# Mutating a minibinder against YqeK

Our target is YqeK, the symmetrical bis(5'-nucleosyl)-tetraphosphatase from Bacillota.

Target sequence: MKERSFLSPVTENFLHAIGVGKVSYELAKKFEVDPKCAFVAGVLHDLGGAIPDSDRVEVAELYHIPLFKEEKMIPMLVHAKQGEFFARNLFKIEDPEILNAILYHTTCIDDASSLVKIVFIADKIHWDRNEEPPYLKELLKALEQSLDEGCKYFLEWLWQSDLYVVHPFLRRSYGYYIQKQ

Starting minibinder: MSFEEQKEFLTKIARKTAEEFGFGEDIFRALVAQIELGLTIYFANGGKSDFEKTRNALELLRRKFYEQ

Modelled complex:
């Protein structure tokens, strides 16, 4: 990390994307999902992150991407929709599983596919800090049971935090994996 | 580092990754396209919010990816 303290933000973002791709690949092997497909979804998960935070709403509107009011309040939340748009329209990704994994990577979604769950979880495992995530040991323990237990554990951890805004997809995930609503 | 120097550096990482996992040219090209997206936006606006520069960079990328 010290030797990379002067890397450009593009380099840091690309290395993070590769890291999430590699974790997604390994999770896919564990849960019998196509590891190549999971690698691709994981690497591409943050394409919308290329857009500076303060431009994200205007860029999404330029492309006629419909936004929730929560996304307009917190532009960082736009990047998943923007990333799915880039994957579909610049990278010509047609696989709906990959596109959904990008779209839902921040929040998961109710009754998500295994690929969506894998990328959601991989993004929480490979975080962008030097120290390991505070939830990592318990998340890995939950994953020994199933993808759903992993999603449940992380969502419980997140919900106990001080959430400023609840994204509509996050509300659906919480209902499904925690409340079974 | 210049645009081309950063692109060359990151492309070597992409190639090494594709080789490590036994991936073909389709995945390698996707990695390079992601590098191009990031670098083009970054060099257009210096990592700063500037909607006009960001929009112009995105139009350049669209033409580059689908030029004919």
């Amino acid at each position: 990390m010290k030797e990379r303290s002067f890397l450009s933000p593009v380099t840091e973002n690309f290395l993070h994307a590769i890291g999430v791709g590699k974790v997604s690949y390994e999770l896919a092997k564990k849960f019998e999902v196509d590891p190549k497909c999971a690698f691709v979804a994981g690497v591409l998960h943050d394409l919308g992150g290329a857009i500076p935070d303060s431009d994200r709403v205007e860029v999404a509107e330029l492309y006629h991407i419909p936004l929730f009011k929560e996304e307009k309040m917190i532009p960082m939340l736009v990047h998943a929709k923007q990333g799915e748009f880039f994957a579909r329209n610049l990278f010509k990704i047609e696989d709906p599983e990959i596109l959904n994994a990008i779209l839902y990577h921040t929040t998961c979604i109710d009754d998500a596919s295994s690929l969506v769950k894998i990328v959601f979880i991989a993004d929480k495992i490979h975080w962008d800090r030097n120290e390991e995530p505070p939830y990592l040991k318990e998340l890995l323990k939950a994953l020994e049971q199933s993808l759903d237990e992993g999603c449940k554990y992380f969502l419980e951890w997140l919900w106990q935090s001080d959430l400023y805004v609840v994204h509509p997809f996050l509300r659906r995930s919480y209902g499904y994996y925690i409340q079974k609503q | 580092m210049s645009f081309e120097e950063q692109k060359e550096f990151l492309t070597k990482i992409a190639r090494k990754t594709a080789e490590e996992f036994g991936f073909g040219e389709d995945i390698f090209r996707a990695l390079v396209a992601q590098i191009e997206l990031g670098l083009t936006i970054y060099f257009a606006n210096g990592g700063k919010s500037d909607f006009e520069k960001t929009r112009n960079a995105l139009e350049l990328l669209r033409r580059k990816f689908y030029e004919q």

Every structure and binding change we discuss is a computed prediction, with nothing measured at the bench.

## L to Y at position 39, F to K at position 51

We begin with the starting design as our reference, the best so far. Binder L39 rests on target V10, and binder F51 on target E58 and V59.

This variant is predicted to bind much worse. Y39 adds hydrogen bonds to target S8 and T11, while K51 forms a salt bridge with E58 but leaves V59. Polar gains may not repay lost hydrophobic packing, though we cannot separate the mutations.

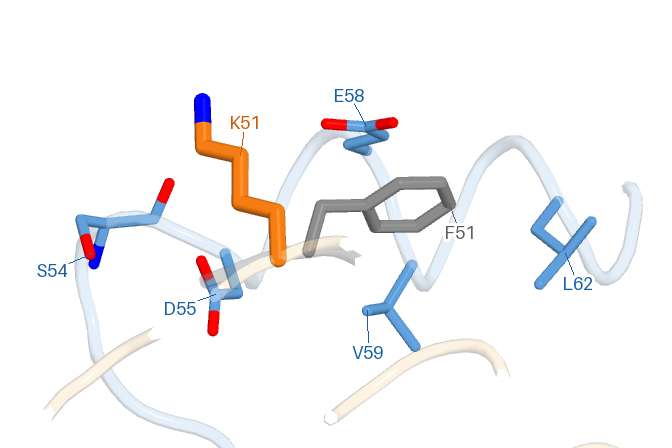
F to K at position 51 near target D55, E58 and V59, with the old side chain gray, the new one orange and target residues blue. Each close-up shows one of several predicted models, with close polar atoms joined by dashes; a bond that most other predictions lack is treated as absent in the text.

## L to W at position 58

In the binder's third helix, L58 nestles among target I51, V59, Y63 and F86.

Tryptophan here is expected to reduce affinity sharply. It keeps Y63 and F86 and reaches F85, but loses I51 and V59. The ring is probably too bulky to sit where leucine does.

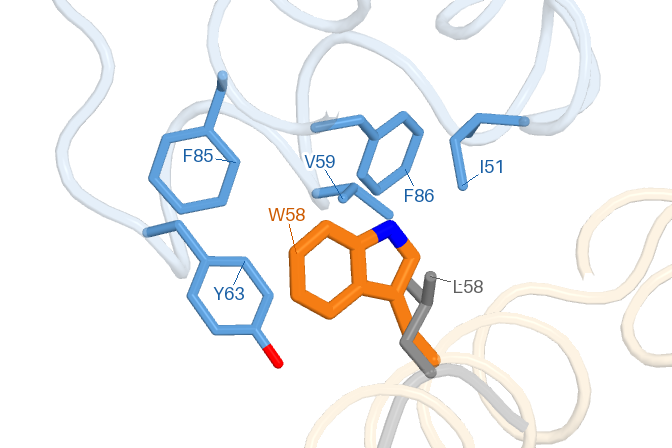
L to W at position 58, with target I51, V59, Y63, F85 and F86.

## A to L at position 30, G to P at position 38

Both sites lie in the second helix. Binder A30 only grazes target F91, and G38 hardly reaches target V10 and A50.

The pair is expected to enhance affinity and becomes our reference. L30 packs against target V40, L44 and F91, and P38 settles onto V10 and A50. Both plausibly fill empty hydrophobic space, although neither can claim the credit alone.

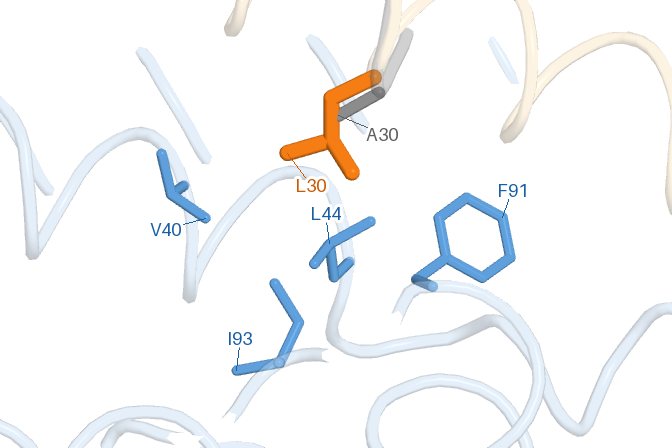
A to L at position 30, with target V40, L44, F91 and I93.

## F to M at position 21, D to H at position 50

Binder F21 lies against target K22 and Y25. In a binder loop, D50 makes a backbone hydrogen bond with target D55.

We get what is expected to be a weaker binder. M21 keeps both partners and adds F39, but H50 loses the hydrogen bond, and binder E20 loses its salt bridge to K22. Either polar loss could contribute.

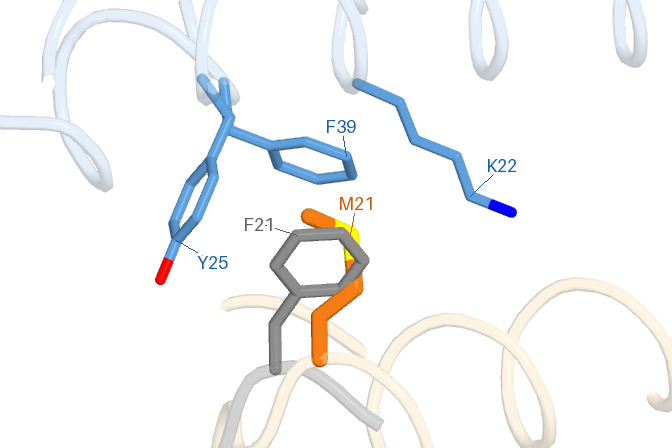
F to M at position 21, with target K22, Y25 and F39.

## L to V at position 10, R to V at position 55

Binder L10, in the first helix, touches target T11 and F14, while binder R55 leans on target L62.

With both valines, the design is predicted to bind worse. V55 still meets L62, but V10 gives up T11. Shorter reach may be responsible, as may valine's modest preference for helices.

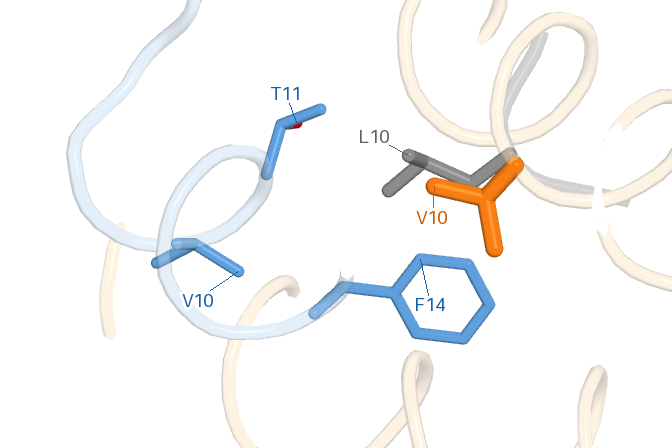
L to V at position 10, with target V10, T11 and F14.

## L to V at position 30

Now we shorten binder L30, which contacts target V40, L44 and F91.

Predicted affinity is essentially unchanged, so we keep leucine. Valine holds V40 and L44, and binder L37 picks up the F91 contact it drops. A smaller hydrophobic group apparently suffices.

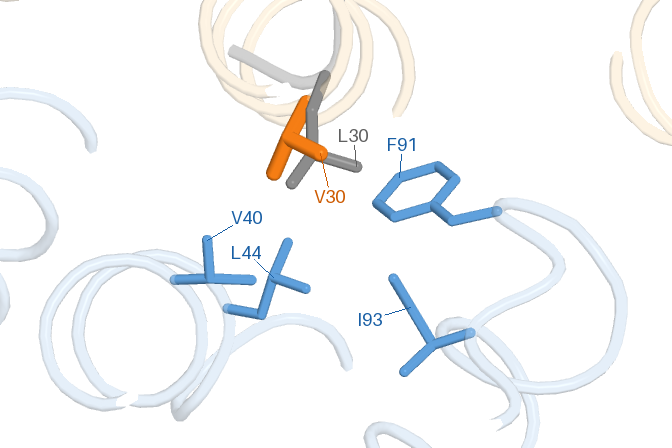
L to V at position 30, with target V40, L44, F91 and I93.

## A to R at position 14, S to G at position 49

Binder A14 only brushes target F14, whereas the binder's loop residue S49 hydrogen-bonds to target D55.

This variant is expected to be a far weaker binder. R14 gains no real contact, and G49 loses the hydrogen bond. Glycine may loosen the loop, or arginine may disturb the first helix's packing.

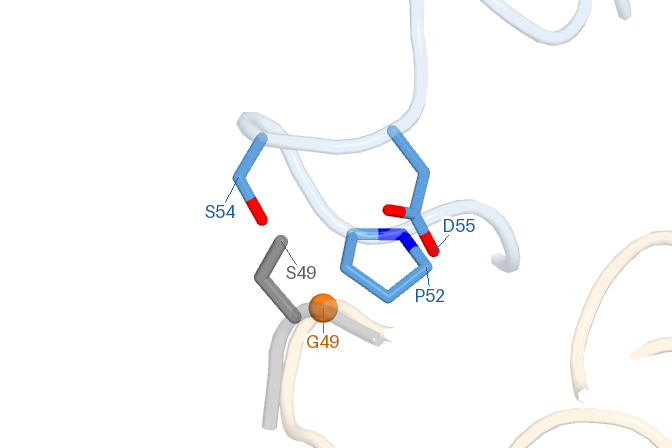
S to G at position 49, with target P52, S54 and D55.

## I to S at position 13, L to F at position 31

Binder I13 covers target F14 and L15, and binder L31 sits against target V43.

Together these mutations are expected to reduce affinity. F31 adds target F39, but S13 all but leaves its hydrophobic patch. Small, polar serine is a likely culprit, though crowding by phenylalanine is also possible.

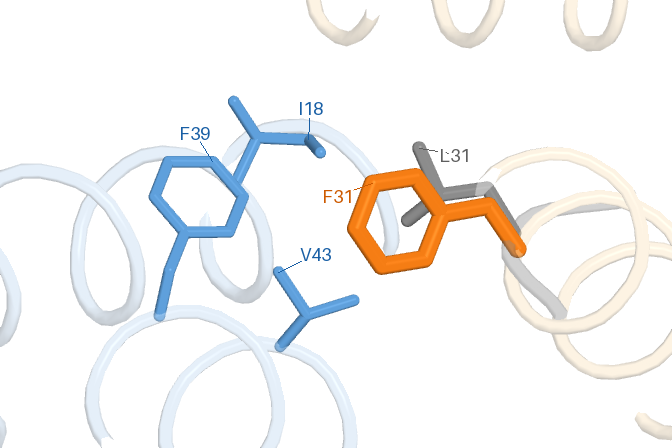
L to F at position 31, with target I18, F39 and V43.

## Q to R at position 6, F to H at position 9

Near the binder's N-terminus, Q6 hydrogen-bonds to target S8, and F9 skims target T11.

The variant is predicted to bind about as well as the reference, which stays. Neither new residue holds a lasting contact, suggesting that this edge contributes little.

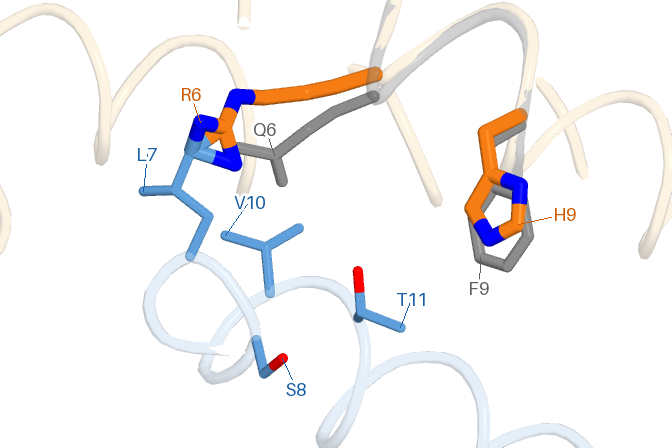
Q to R at position 6 and F to H at position 9, with target L7, S8, V10 and T11.

## L to F at position 10, L to Y at position 58

Here two binder leucines turn aromatic. L10 touches target T11 and F14, and L58 meets target I51, V59, Y63 and F86.

A large drop in affinity is predicted. F10 adds target L15, while Y58 shifts toward L90 and abandons I51 and V59. Tryptophan loses those same partners, so we suspect position 58, without clearing F10.

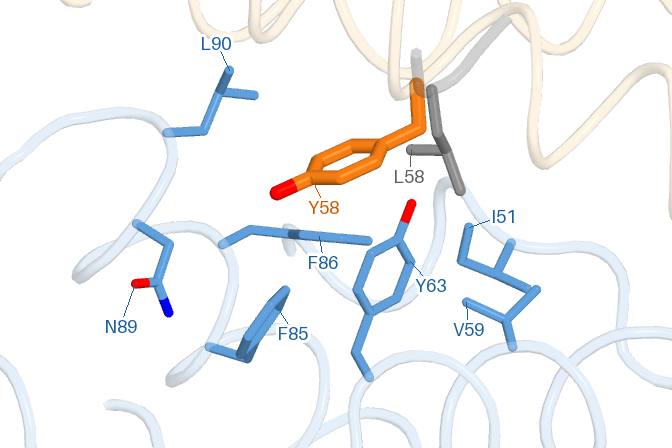
L to Y at position 58, with target I51, V59, Y63, F86 and L90.

## E to D at position 20

Binder E20 forms a salt bridge with target K22.

Aspartate is expected to leave affinity much as it is, and we retain glutamate. The shorter side chain finds no stable partner, so the bridge seems dispensable, as solvent-exposed ones often are.

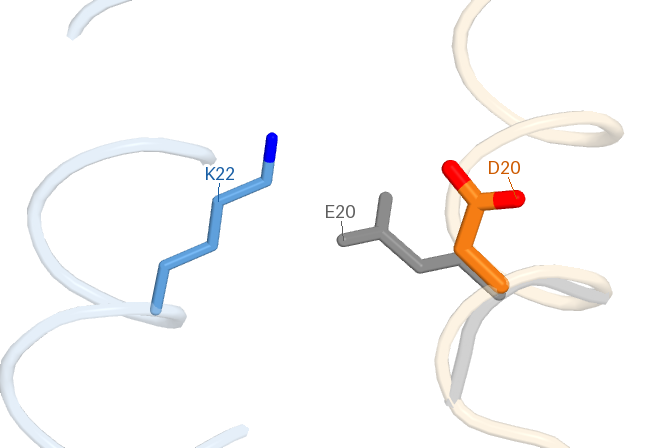
E to D at position 20, with target K22.

## Q to F at position 34

Binder Q34 lies among target F14, L47 and F91 and hydrogen-bonds to the backbone of V43.

Phenylalanine is predicted to bind neither better nor worse, and the reference stands. The ring adds packing against target A17, V43 and L44 but cannot make the hydrogen bond. Gain and loss may cancel.

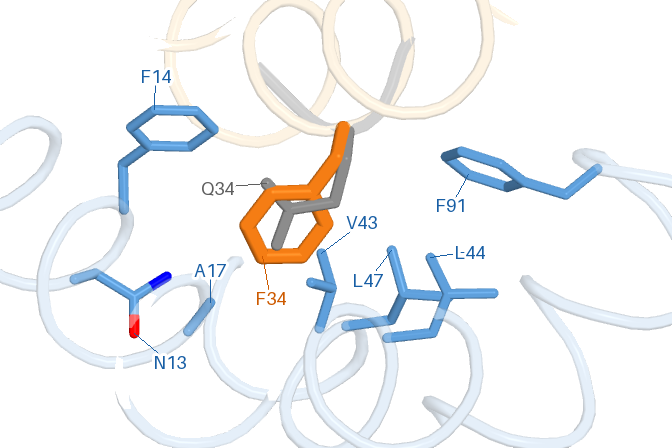
Q to F at position 34, with target F14, A17, V43, L44, L47 and F91.

## F to M at position 21, R to L at position 55

We return to binder F21, beside target K22 and Y25, and binder R55, on target L62.

Expected affinity hardly moves, so neither mutation is kept. M21 again adds target F39, and L55 preserves the L62 contact. Methionine seems tolerated, which points to H50 as the likelier problem in its earlier pairing.

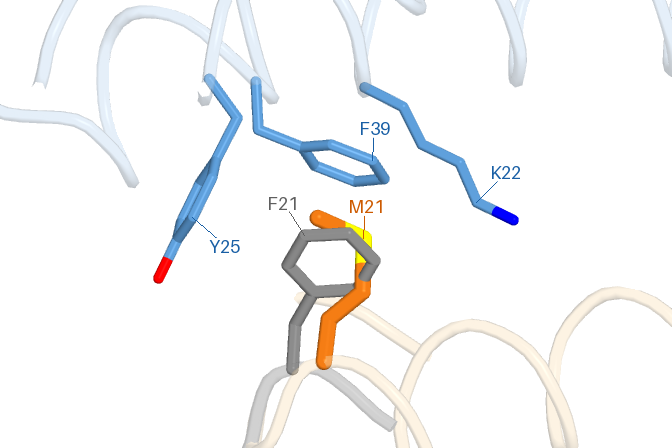
F to M at position 21, with target K22, Y25 and F39.

## F to R at position 51

This time binder F51, which packs against target E58 and V59, changes alone.

Arginine is predicted to bind worse. Like lysine, it stays with E58 and loses V59. We infer that covering the valine matters more than offering the glutamate a positive charge.

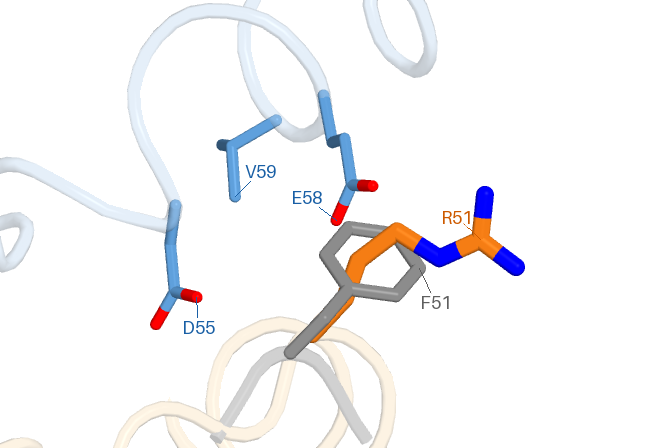
F to R at position 51, with target D55, E58 and V59.

## A to R at position 33

In the second helix, binder A33 touches target F91.

The arginine variant is expected to be a stronger binder, and we adopt it as the reference. R33 keeps F91 and hydrogen-bonds to the backbone of target L90. Its long stem probably packs while its tip satisfies a carbonyl, outweighing the contacts binder L30 loses with V40 and F91.

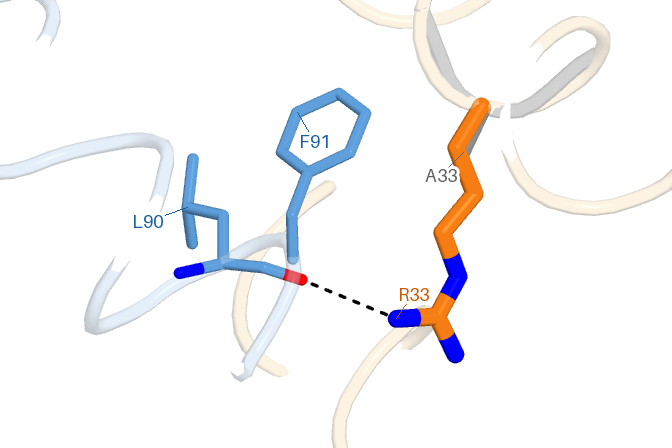
A to R at position 33, with target L90 and F91.

## Q to E at position 34

Binder Q34 now contacts target F14, L44, L47 and F91, and still bonds to the V43 backbone.

With glutamate, predicted binding is about the same, so glutamine stays. E34 packs against V43, L47 and F91 without the hydrogen bond. The contacts do not explain why a charge is tolerated in such hydrophobic surroundings.

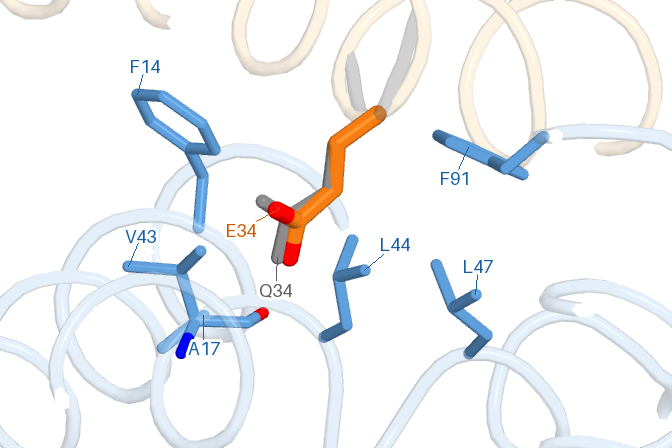
Q to E at position 34, with target F14, V43, L44, L47 and F91.

## What YqeK asks of a binder

Our best design carries A to L at position 30, R in place of A at position 33, and G to P at position 38. It is predicted to bind better than the start, with a confidently modelled interface.

Final sequence: MSFEEQKEFLTKIARKTAEEFGFGEDIFRLLVRQIELPLTIYFANGGKSDFEKTRNALELLRRKFYEQ

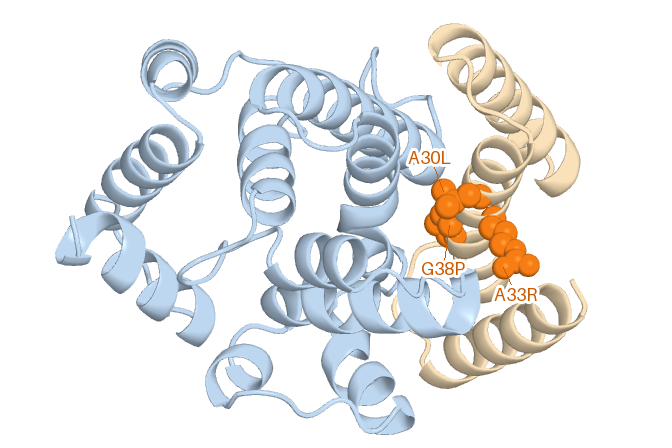
The final complex, with the target pale blue, the binder pale orange and side chains that differ from the start as orange spheres.

The predictions favor well-fitted hydrophobic side chains. They support leucine at binder position 58, beside target I51, Y63 and F86, and phenylalanine at 51, covering target V59. They also favor leucine or valine at 30 together with proline at 38, and arginine at 33, reaching the backbone of target L90.

Less certainly, since the evidence comes from paired mutations, they favor keeping binder L10 and I13 over target F14, and the loop's S49 and D50 beside target D55. Binder positions 6, 9, 20, 21 and 34 appear tolerant of the replacements tried.

What they disfavor is a large aromatic ring at binder position 58, a positive charge at 51 and, more tentatively, giving up the loop's hydrogen bonds to target D55.